The target is a PadR family transcriptional regulator from Lachnospiraceae.

Target sequence: MGVKENIGKGTIELVLMSMLLEEDMYGYQLVQSISKLSNGVLSINTGAMYTSLYKLEEEGYITSISTKVKNRQIRIYYHLTDSGRDYREVLLSEYLELQKAMNCLLKIEKKE

Starting binder sequence: EPSRSRKIEFFRRFLRRLRDARRAGEPLDDVGEEFERFAGDADDDEDFFFALDDPAADFFRRLR

Modelled complex:
Amino acid sequence: MGVKENIGKGTIELVLMSMLLEEDMYGYQLVQSISKLSNGVLSINTGAMYTSLYKLEEEGYITSISTKVKNRQIRIYYHLTDSGRDYREVLLSEYLELQKAMNCLLKIEKKE
Amino acid sequence: EPSRSRKIEFFRRFLRRLRDARRAGEPLDDVGEEFERFAGDADDDEDFFFALDDPAADFFRRLR
């Protein structure tokens, strides 16, 4: 197992829900937003993205909305539910706690 | 290297595999890794993802 440029499994759901905080997004928007906001440092694999979207919808943290667009094609938008917003806060709190612990292990942050 | 059309067909199978694995109580992350091994990331453009929206919409609609 090597160091990956992709988002780690433990944070994919947090990242996806964070992209959906202020607007619904379709699949390509999610991929592009992750790359843009991370300045190209992080990416998400298609399989990992759709696996995580499926898990989130099964748990009720997101919903999906199909809409017709020009050229007779369907675009699916993902929407963060109220329970998804609450779950995101839990995951964010856990992430920040982990980052504090990692900073100590990496000798960036001194213990009190 | 699979064509775009073959990648889209494999994506439909991947979605079915996700549903089947969930119903069987099997780990879902392994299913996602199988798709990435077949498809890779070479075709991650807007047109490719737009083509995935139709099977994705059908899949998520059936979950309800």
């Amino acid at each position: 197992m090597g160091v990956k440029e992709n988002i780690g499994k433990g944070t994919i759901e947090l990242v996806l829900m964070s992209m959906l905080l202020e607007e619904d997004m379709y699949g390509y928007q999610l991929v592009q937003s992750i790359s843009k906001l991370s300045n190209g440092v992080l990416s998400i694999n298609t399989g990992a993205m759709y696996t995580s979207l499926y898990k989130l919808e099964e748990e009720g943290y997101i919903t999906s909305i199909s809409t017709k667009v020009k050229n007779r094609q369907i675009r699916i938008y993902y929407h963060l539910t109220d329970s998804g917003r609450d779950y995101r806060e839990v995951l964010l709190s856990e992430y920040l706690e982990l980052q504090k612990a990692m900073n100590c292990l990496l000798k960036i942050e001194k213990k009190e | 290297e699979p064509s775009r059309s073959r990648k889209i067909e494999f994506f439909r199978r991947f979605l079915r595999r996700l549903r089947d694995a969930r119903r069987a109580g099997e780990p879902l992350d392994d299913v996602g890794e199988e798709f990435e091994r077949f498809a890779g990331d070479a075709d991650d453009d807007e047109d490719f993802f737009f083509a995935l929206d139709d099977p994705a919409a059908d899949f998520f609609r059936r979950l309800r």

All structures and effects on binding described here were computed, not measured.

Round 1 introduced R19H+A42V+D43R into the starting binder. R19, in helix 1, grazed the target's Y54, while loop residues A42 and D43 had no lasting contact. Predicted affinity rose, and this design became the template. H19 hydrogen-bonded to Y54, and V42 brushed T46. R43 lay against the target's V31 and I44 and hydrogen-bonded to Q32, S43, I44 and N45. Arginine's reach and polar tip probably helped recruit an idle loop, although the mutations were not tested separately.

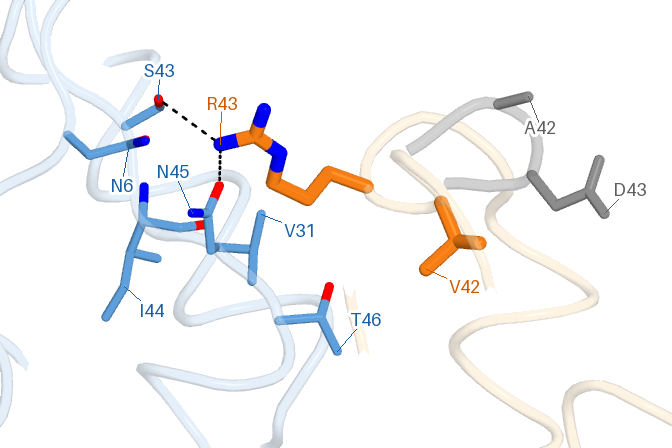
D43R and A42V near target V31, S43, I44, N45 and T46, with old side chains in gray (overlaid on the new pose), new ones in orange and target residues in blue. These views use one predicted model apiece and draw its polar contacts as dashes; the text counts only contacts that most of the models share.

Round 2 tried R22G+V42I+A57E. In helix 1, R22 rested on the target's Y54 and formed salt bridges with E58 and E59. V42 brushed T46, and A57, in helix 3, met I76. The combination was predicted to diminish binding. I42 settled against T46 and E57 hydrogen-bonded to the target's S66, but G22 hardly reached Y54, and H19 lost its hydrogen bond. Removing the side chain at position 22 may have outweighed the gains.

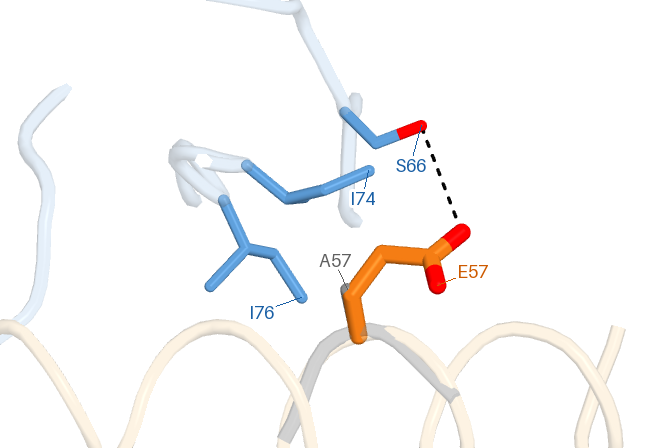
A57E beside target S66, I74 and I76.

Round 3 paired E36Q+F60H. E36, in helix 2, hydrogen-bonded to the target backbone at T46 and G47, while F60, in helix 3, lay among L53, Y54, E57, I76 and Y78. Predicted affinity fell sharply. The binder shifted, Q36 only skimmed N45, H60 made no stable contact, and the salt bridges of R22 broke. This template apparently could not hold its position with both changes.

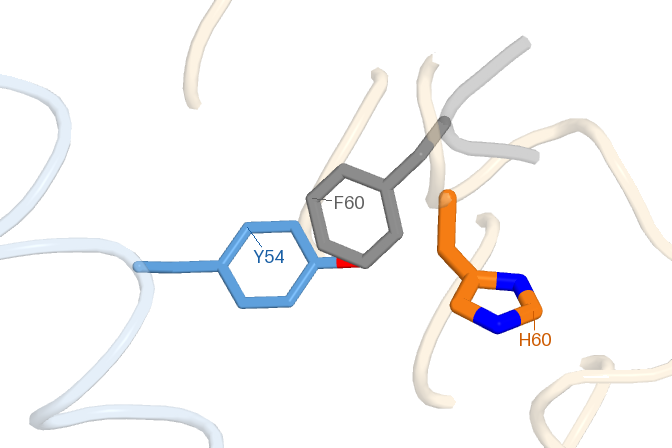
F60H near target Y54, with the old binder overlaid on the new pose.

Round 4 brought R22Y+P55A. R22 still spanned the target's Y54, E58 and E59, and P55, in helix 3, had no regular partner. The pair was predicted to boost binding and was carried into the template. Y22 covered the same residues without salt bridges, suggesting that a broad ring could replace charge there. A55 made no contact, but removing proline may have relaxed the helix. Elsewhere, binder D44 gained a hydrogen bond to Q32, E46 a salt bridge to R75, and L52 a contact with the target's Y50.

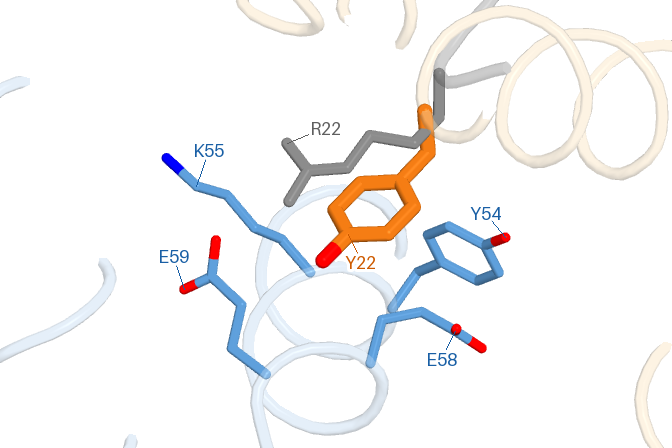
R22Y beside target Y54, K55, E58 and E59.

In round 5 the mutations were E36Q+F50D+A56I. E36 held the target backbone at T46 and G47. In helix 3, F50 leaned on V69, Q73 and R75, and A56 just reached I76. Predicted affinity was essentially unchanged, so the template stayed. Q36 preserved the backbone hydrogen bonds, as a neutral amide can. D50 retained only Q73, whereas I56 nestled against the target's Y50 and I76. Lost and gained packing may have cancelled.

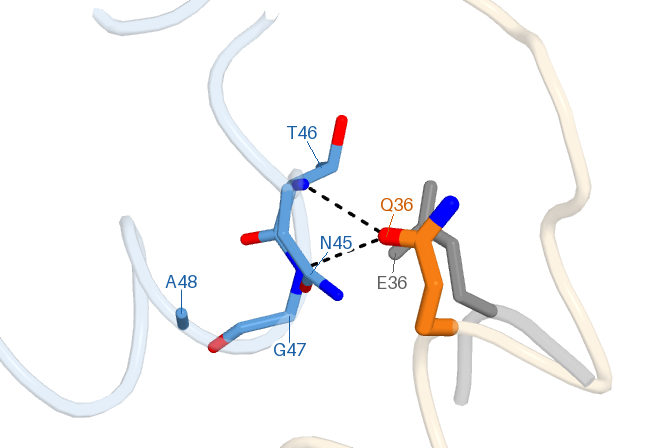
E36Q near target N45, T46 and G47.

Round 6 tested E33A+E46Y+F50M. E33, in helix 2, had no persistent contact. E46, in helix 3, touched the target's Y28 and paired with R75, which F50 also covered. The result was a large fall in predicted affinity. Binder Y46 kept Y28 but offered R75 only a hydrogen bond, M50 lay on Y26 and R75, and D44 released Q32. Losing the negative charge beside R75 was one plausible cause.

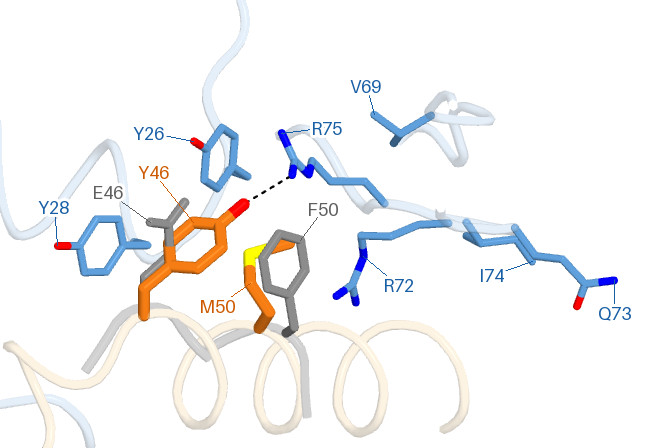
F50M and E46Y near target Y26, Y28, V69, Q73 and R75.

Round 7 combined Y22W+E46I. Y22 lay across the target's Y54, E58 and E59, and E46 engaged Y28 and R75. These changes were predicted to diminish binding greatly. W22 kept the tyrosine's partners and added K55, while I46 touched only Y28. With the R75 salt bridge and the D44 bond to Q32 gone again, position 46 seemed the likelier cause, though tryptophan may have contributed.

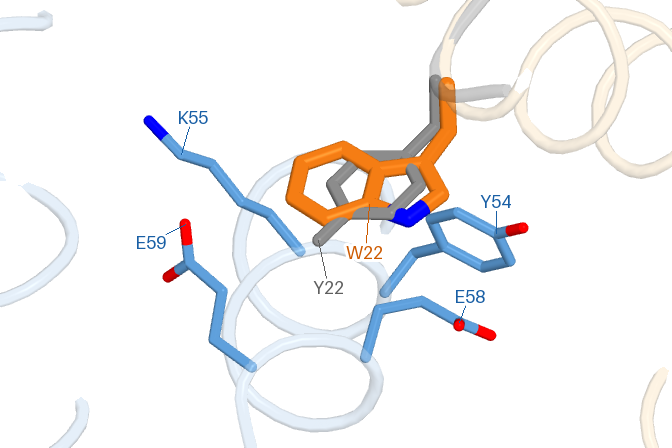
Y22W beside target Y54, K55, E58 and E59.

Round 8 altered helix 1 with H19D+Y22N. H19 hydrogen-bonded to the target's Y54, which Y22 covered along with E58 and E59. Predicted affinity fell steeply. D19 maintained the hydrogen bond, and N22 touched Y54 and bonded to E58 but no longer reached E59. The smaller side chain probably buried less surface, and the added negative charge may have suited this acidic patch poorly.

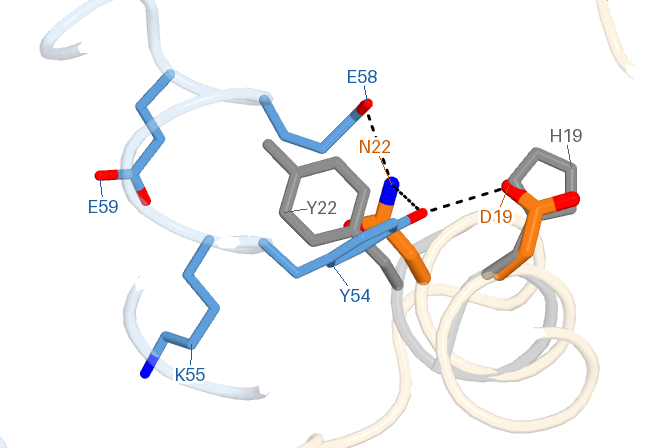
Y22N and H19D near target Y54, K55, E58 and E59.

Round 9 made D45E+L52E. D45, in the loop, lightly touched the target's Y28, and L52, in helix 3, sat against its Y50. Predicted affinity fell heavily, and the complex could not be modelled reliably, leaving the new contacts unknown. A charge replacing leucine against an aromatic ring could have been costly, but this remained conjecture.

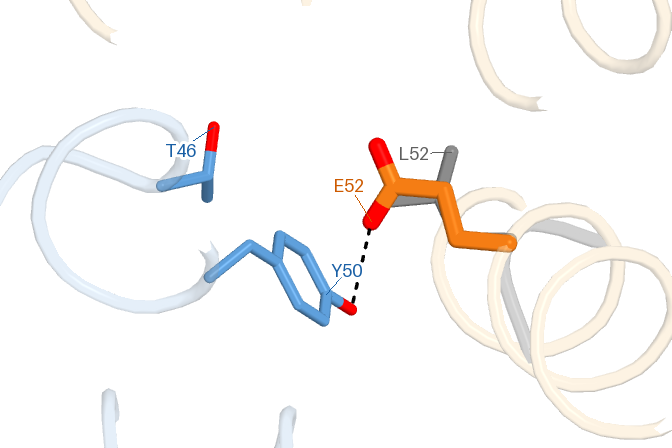
L52E near target T46 and Y50.

For round 10 the template received Y22N+A57I. Y22 spanned the target's Y54, E58 and E59, while A57 skirted S66, I74 and I76. The pair was predicted to diminish binding. N22 again bonded to E58 and gave up E59, and I57 fitted more closely against the alanine's neighbours. That extra packing apparently did not make up for the ring. The milder fall than in round 8 suggested that H19D had hurt, that A57I had helped, or both.

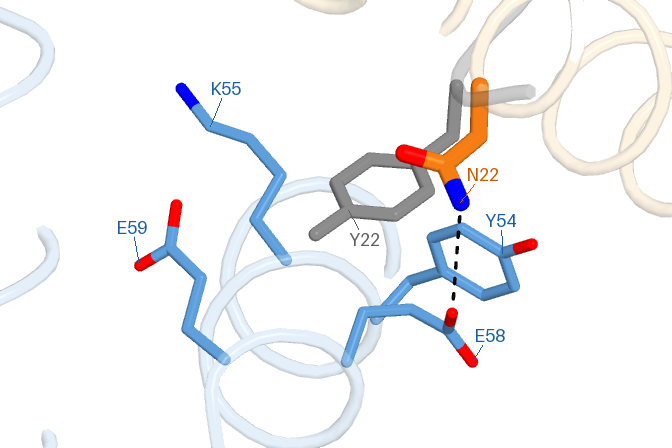
Y22N beside target Y54, K55, E58 and E59.

Round 11 changed helix 2 with L28M+D29E+E36Q. L28 contacted the target's T51 and K55, D29 had no steady partner, and E36 bound the backbone at T46 and G47. Predicted affinity held about level, and the template was kept. M28 traded T51 for Y54, E29 formed a salt bridge with K9, and Q36 preserved the backbone bonds. The new ion pair may have been worth little, or been offset as binder F14 and F35 left G47.

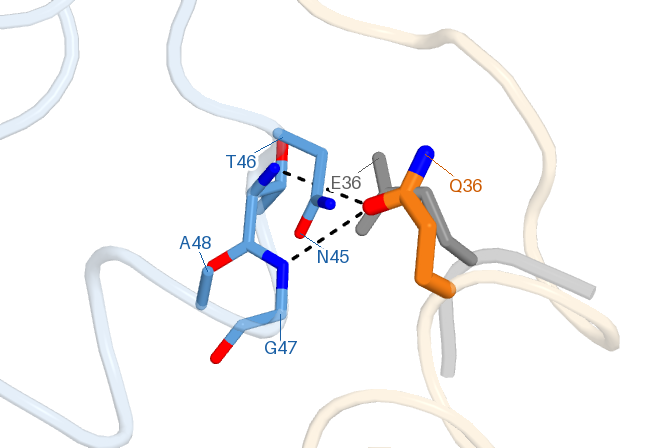
E36Q beside target N45, T46 and G47.

Round 12 examined F11M+F14Y+F50Y. In helix 1, F11 and F14 both rested on the target's Y50, with F14 also on G47. F50 contacted V69, Q73 and R75. Predicted affinity fell markedly. M11 lost touch with the target, and Y14 exchanged its packing for hydrogen bonds to G47 and T51. The binder's new Y50 kept its neighbours and hydrogen-bonded to R75. Added polar bonds seemed a poor substitute for aromatic packing around the target's Y50.

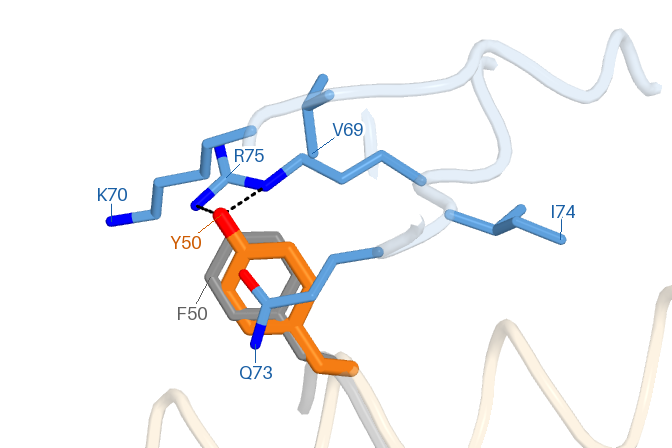
F50Y near target V69, Q73 and R75.

Round 13 applied Y22H+R43K+F50Q. Y22 covered the target's Y54, E58 and E59, R43 engaged V31, Q32 and S43, and F50 lay on V69, Q73 and R75. The set was predicted to diminish binding. H22 bonded to E58 but missed E59, K43 kept only its backbone bond to Q32, and Q50 touched Q73 and bonded to the backbone of I74. The E46 salt bridge also disappeared. Each replacement reached fewer partners, so the cost may have been shared.

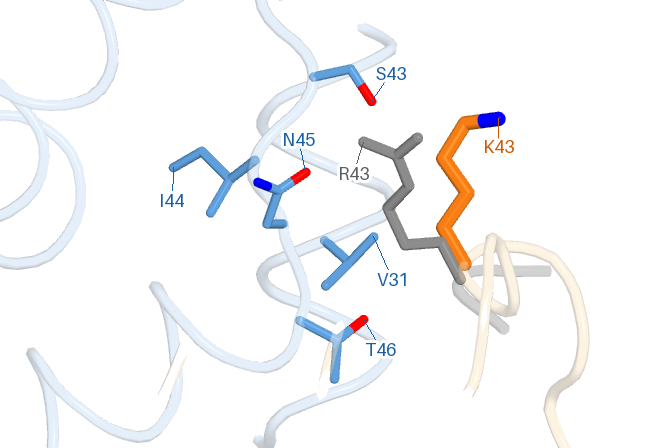
R43K near target V31, S43, I44 and N45.

Round 14 joined E36Q+A56I+F60H. E36 held the target backbone at T46 and G47, A56 grazed I76, and F60 now rested only on Y54. Predicted affinity rose, giving a new template. Q36 kept the backbone bonds, I56 pressed against the target's Y50 and I76, and H60 merely brushed E57 and S64. The other two mutations had fared badly in round 3, but here I56 and the changes from round 4 may have steadied helix 3 and made F60 dispensable.

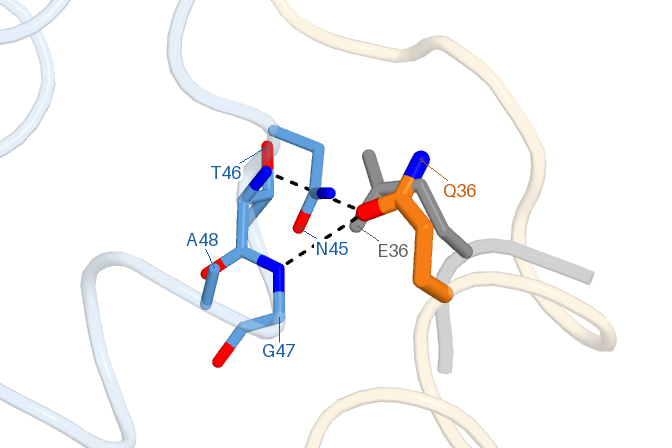
E36Q next to target N45, T46 and G47.

Round 15 explored L18M+E46V+F50Y. L18, in helix 1, contacted the target's T51 and Y54, E46 engaged Y28 and R75, and F50 lay on Q73 and R75. A fall in predicted affinity followed. M18 kept the leucine's partners, and binder Y50 added a hydrogen bond to R75. V46, however, touched only Y28, and D44 let go of Q32, again suggesting that the acid at position 46 mattered.

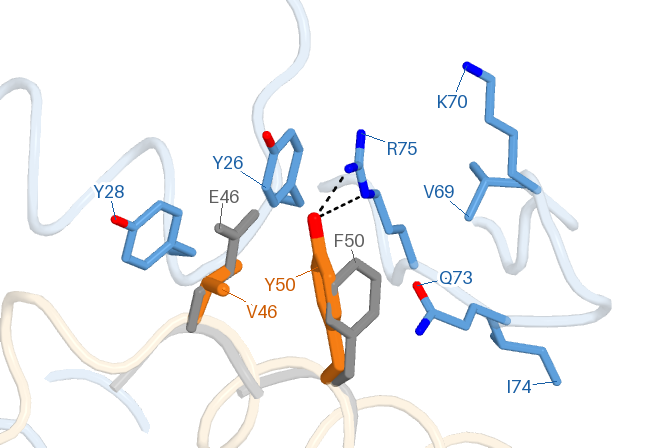
F50Y and E46V near target Y28, Q73 and R75.

Round 16 introduced F11A+D53S+A57E. F11 sat on the target's Y50. In helix 3, D53 lay against R75 and hydrogen-bonded to the backbone of I76, while A57 skirted S66, I74 and I76. The changes were predicted to diminish binding severely. A11 made no contact, S53 touched I74 and I76 without the hydrogen bond, and E57 bonded to S66. Shortening positions 11 and 53 probably removed more than the glutamate supplied.

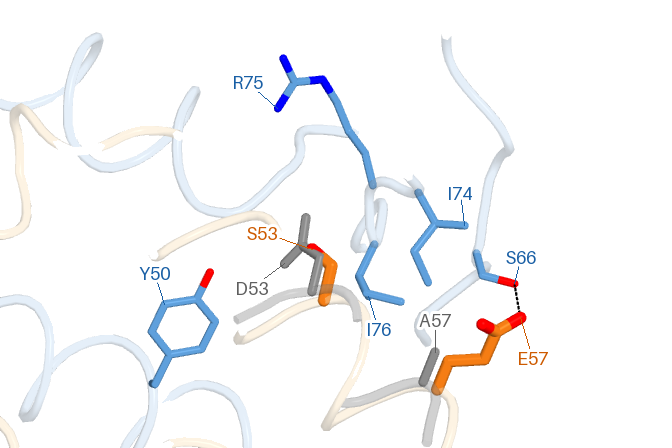
D53S and A57E near target S66, I74, R75 and I76.

The best design came from round 14 and carried R19H+R22Y+E36Q+A42V+D43R+P55A+A56I+F60H. Its interface was modelled with confidence, and its predicted affinity was far above that of the starting binder.

Final binder sequence: EPSRSRKIEFFRRFLRRLHDAYRAGEPLDDVGEEFQRFAGDVRDDEDFFFALDDAIADFHRRLR

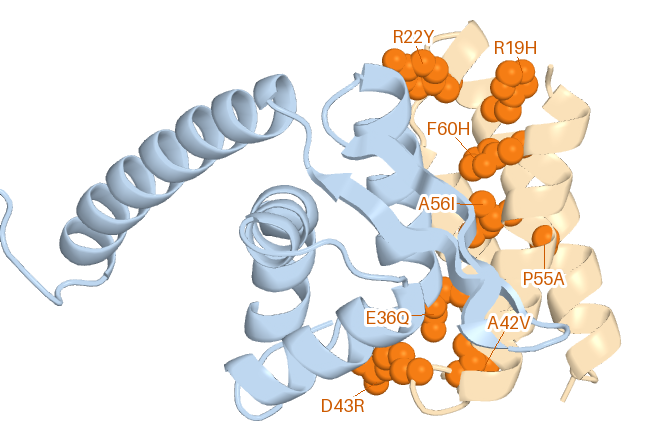
The final complex, with the target in pale blue, the binder in pale orange and side chains that differ from the start as orange spheres.

For this target, the predictions favored aromatic and aliphatic side chains around its Y50, supplied by binder F11, F14, F49, L52 and I56, with F49 also covering Y28, V31 and T46. At the target's Y54 they favored L18, a hydrogen-bonding H19 and a tyrosine at position 22 that reached E58 and E59. The target's R75 and I76 suited the acidic E46 and D53, with F50 alongside. In the binder's loop, the long R43 reached V31 and S43 while D44 bonded to Q32, and either glutamate or glutamine at position 36 could hold the backbone of T46 and G47.

Because mutations always came in groups, these preferences remain inferences. Predicted affinity fell whenever a design replaced F11, removed the acid at position 46, put a small residue at 22, enlarged A57 or placed a charge at 52. Extra hydrogen bonds did not rescue designs that gave up packing or the salt bridge to the target's R75, and F60 was replaced without a predicted loss only in a design that had added packing in helix 3.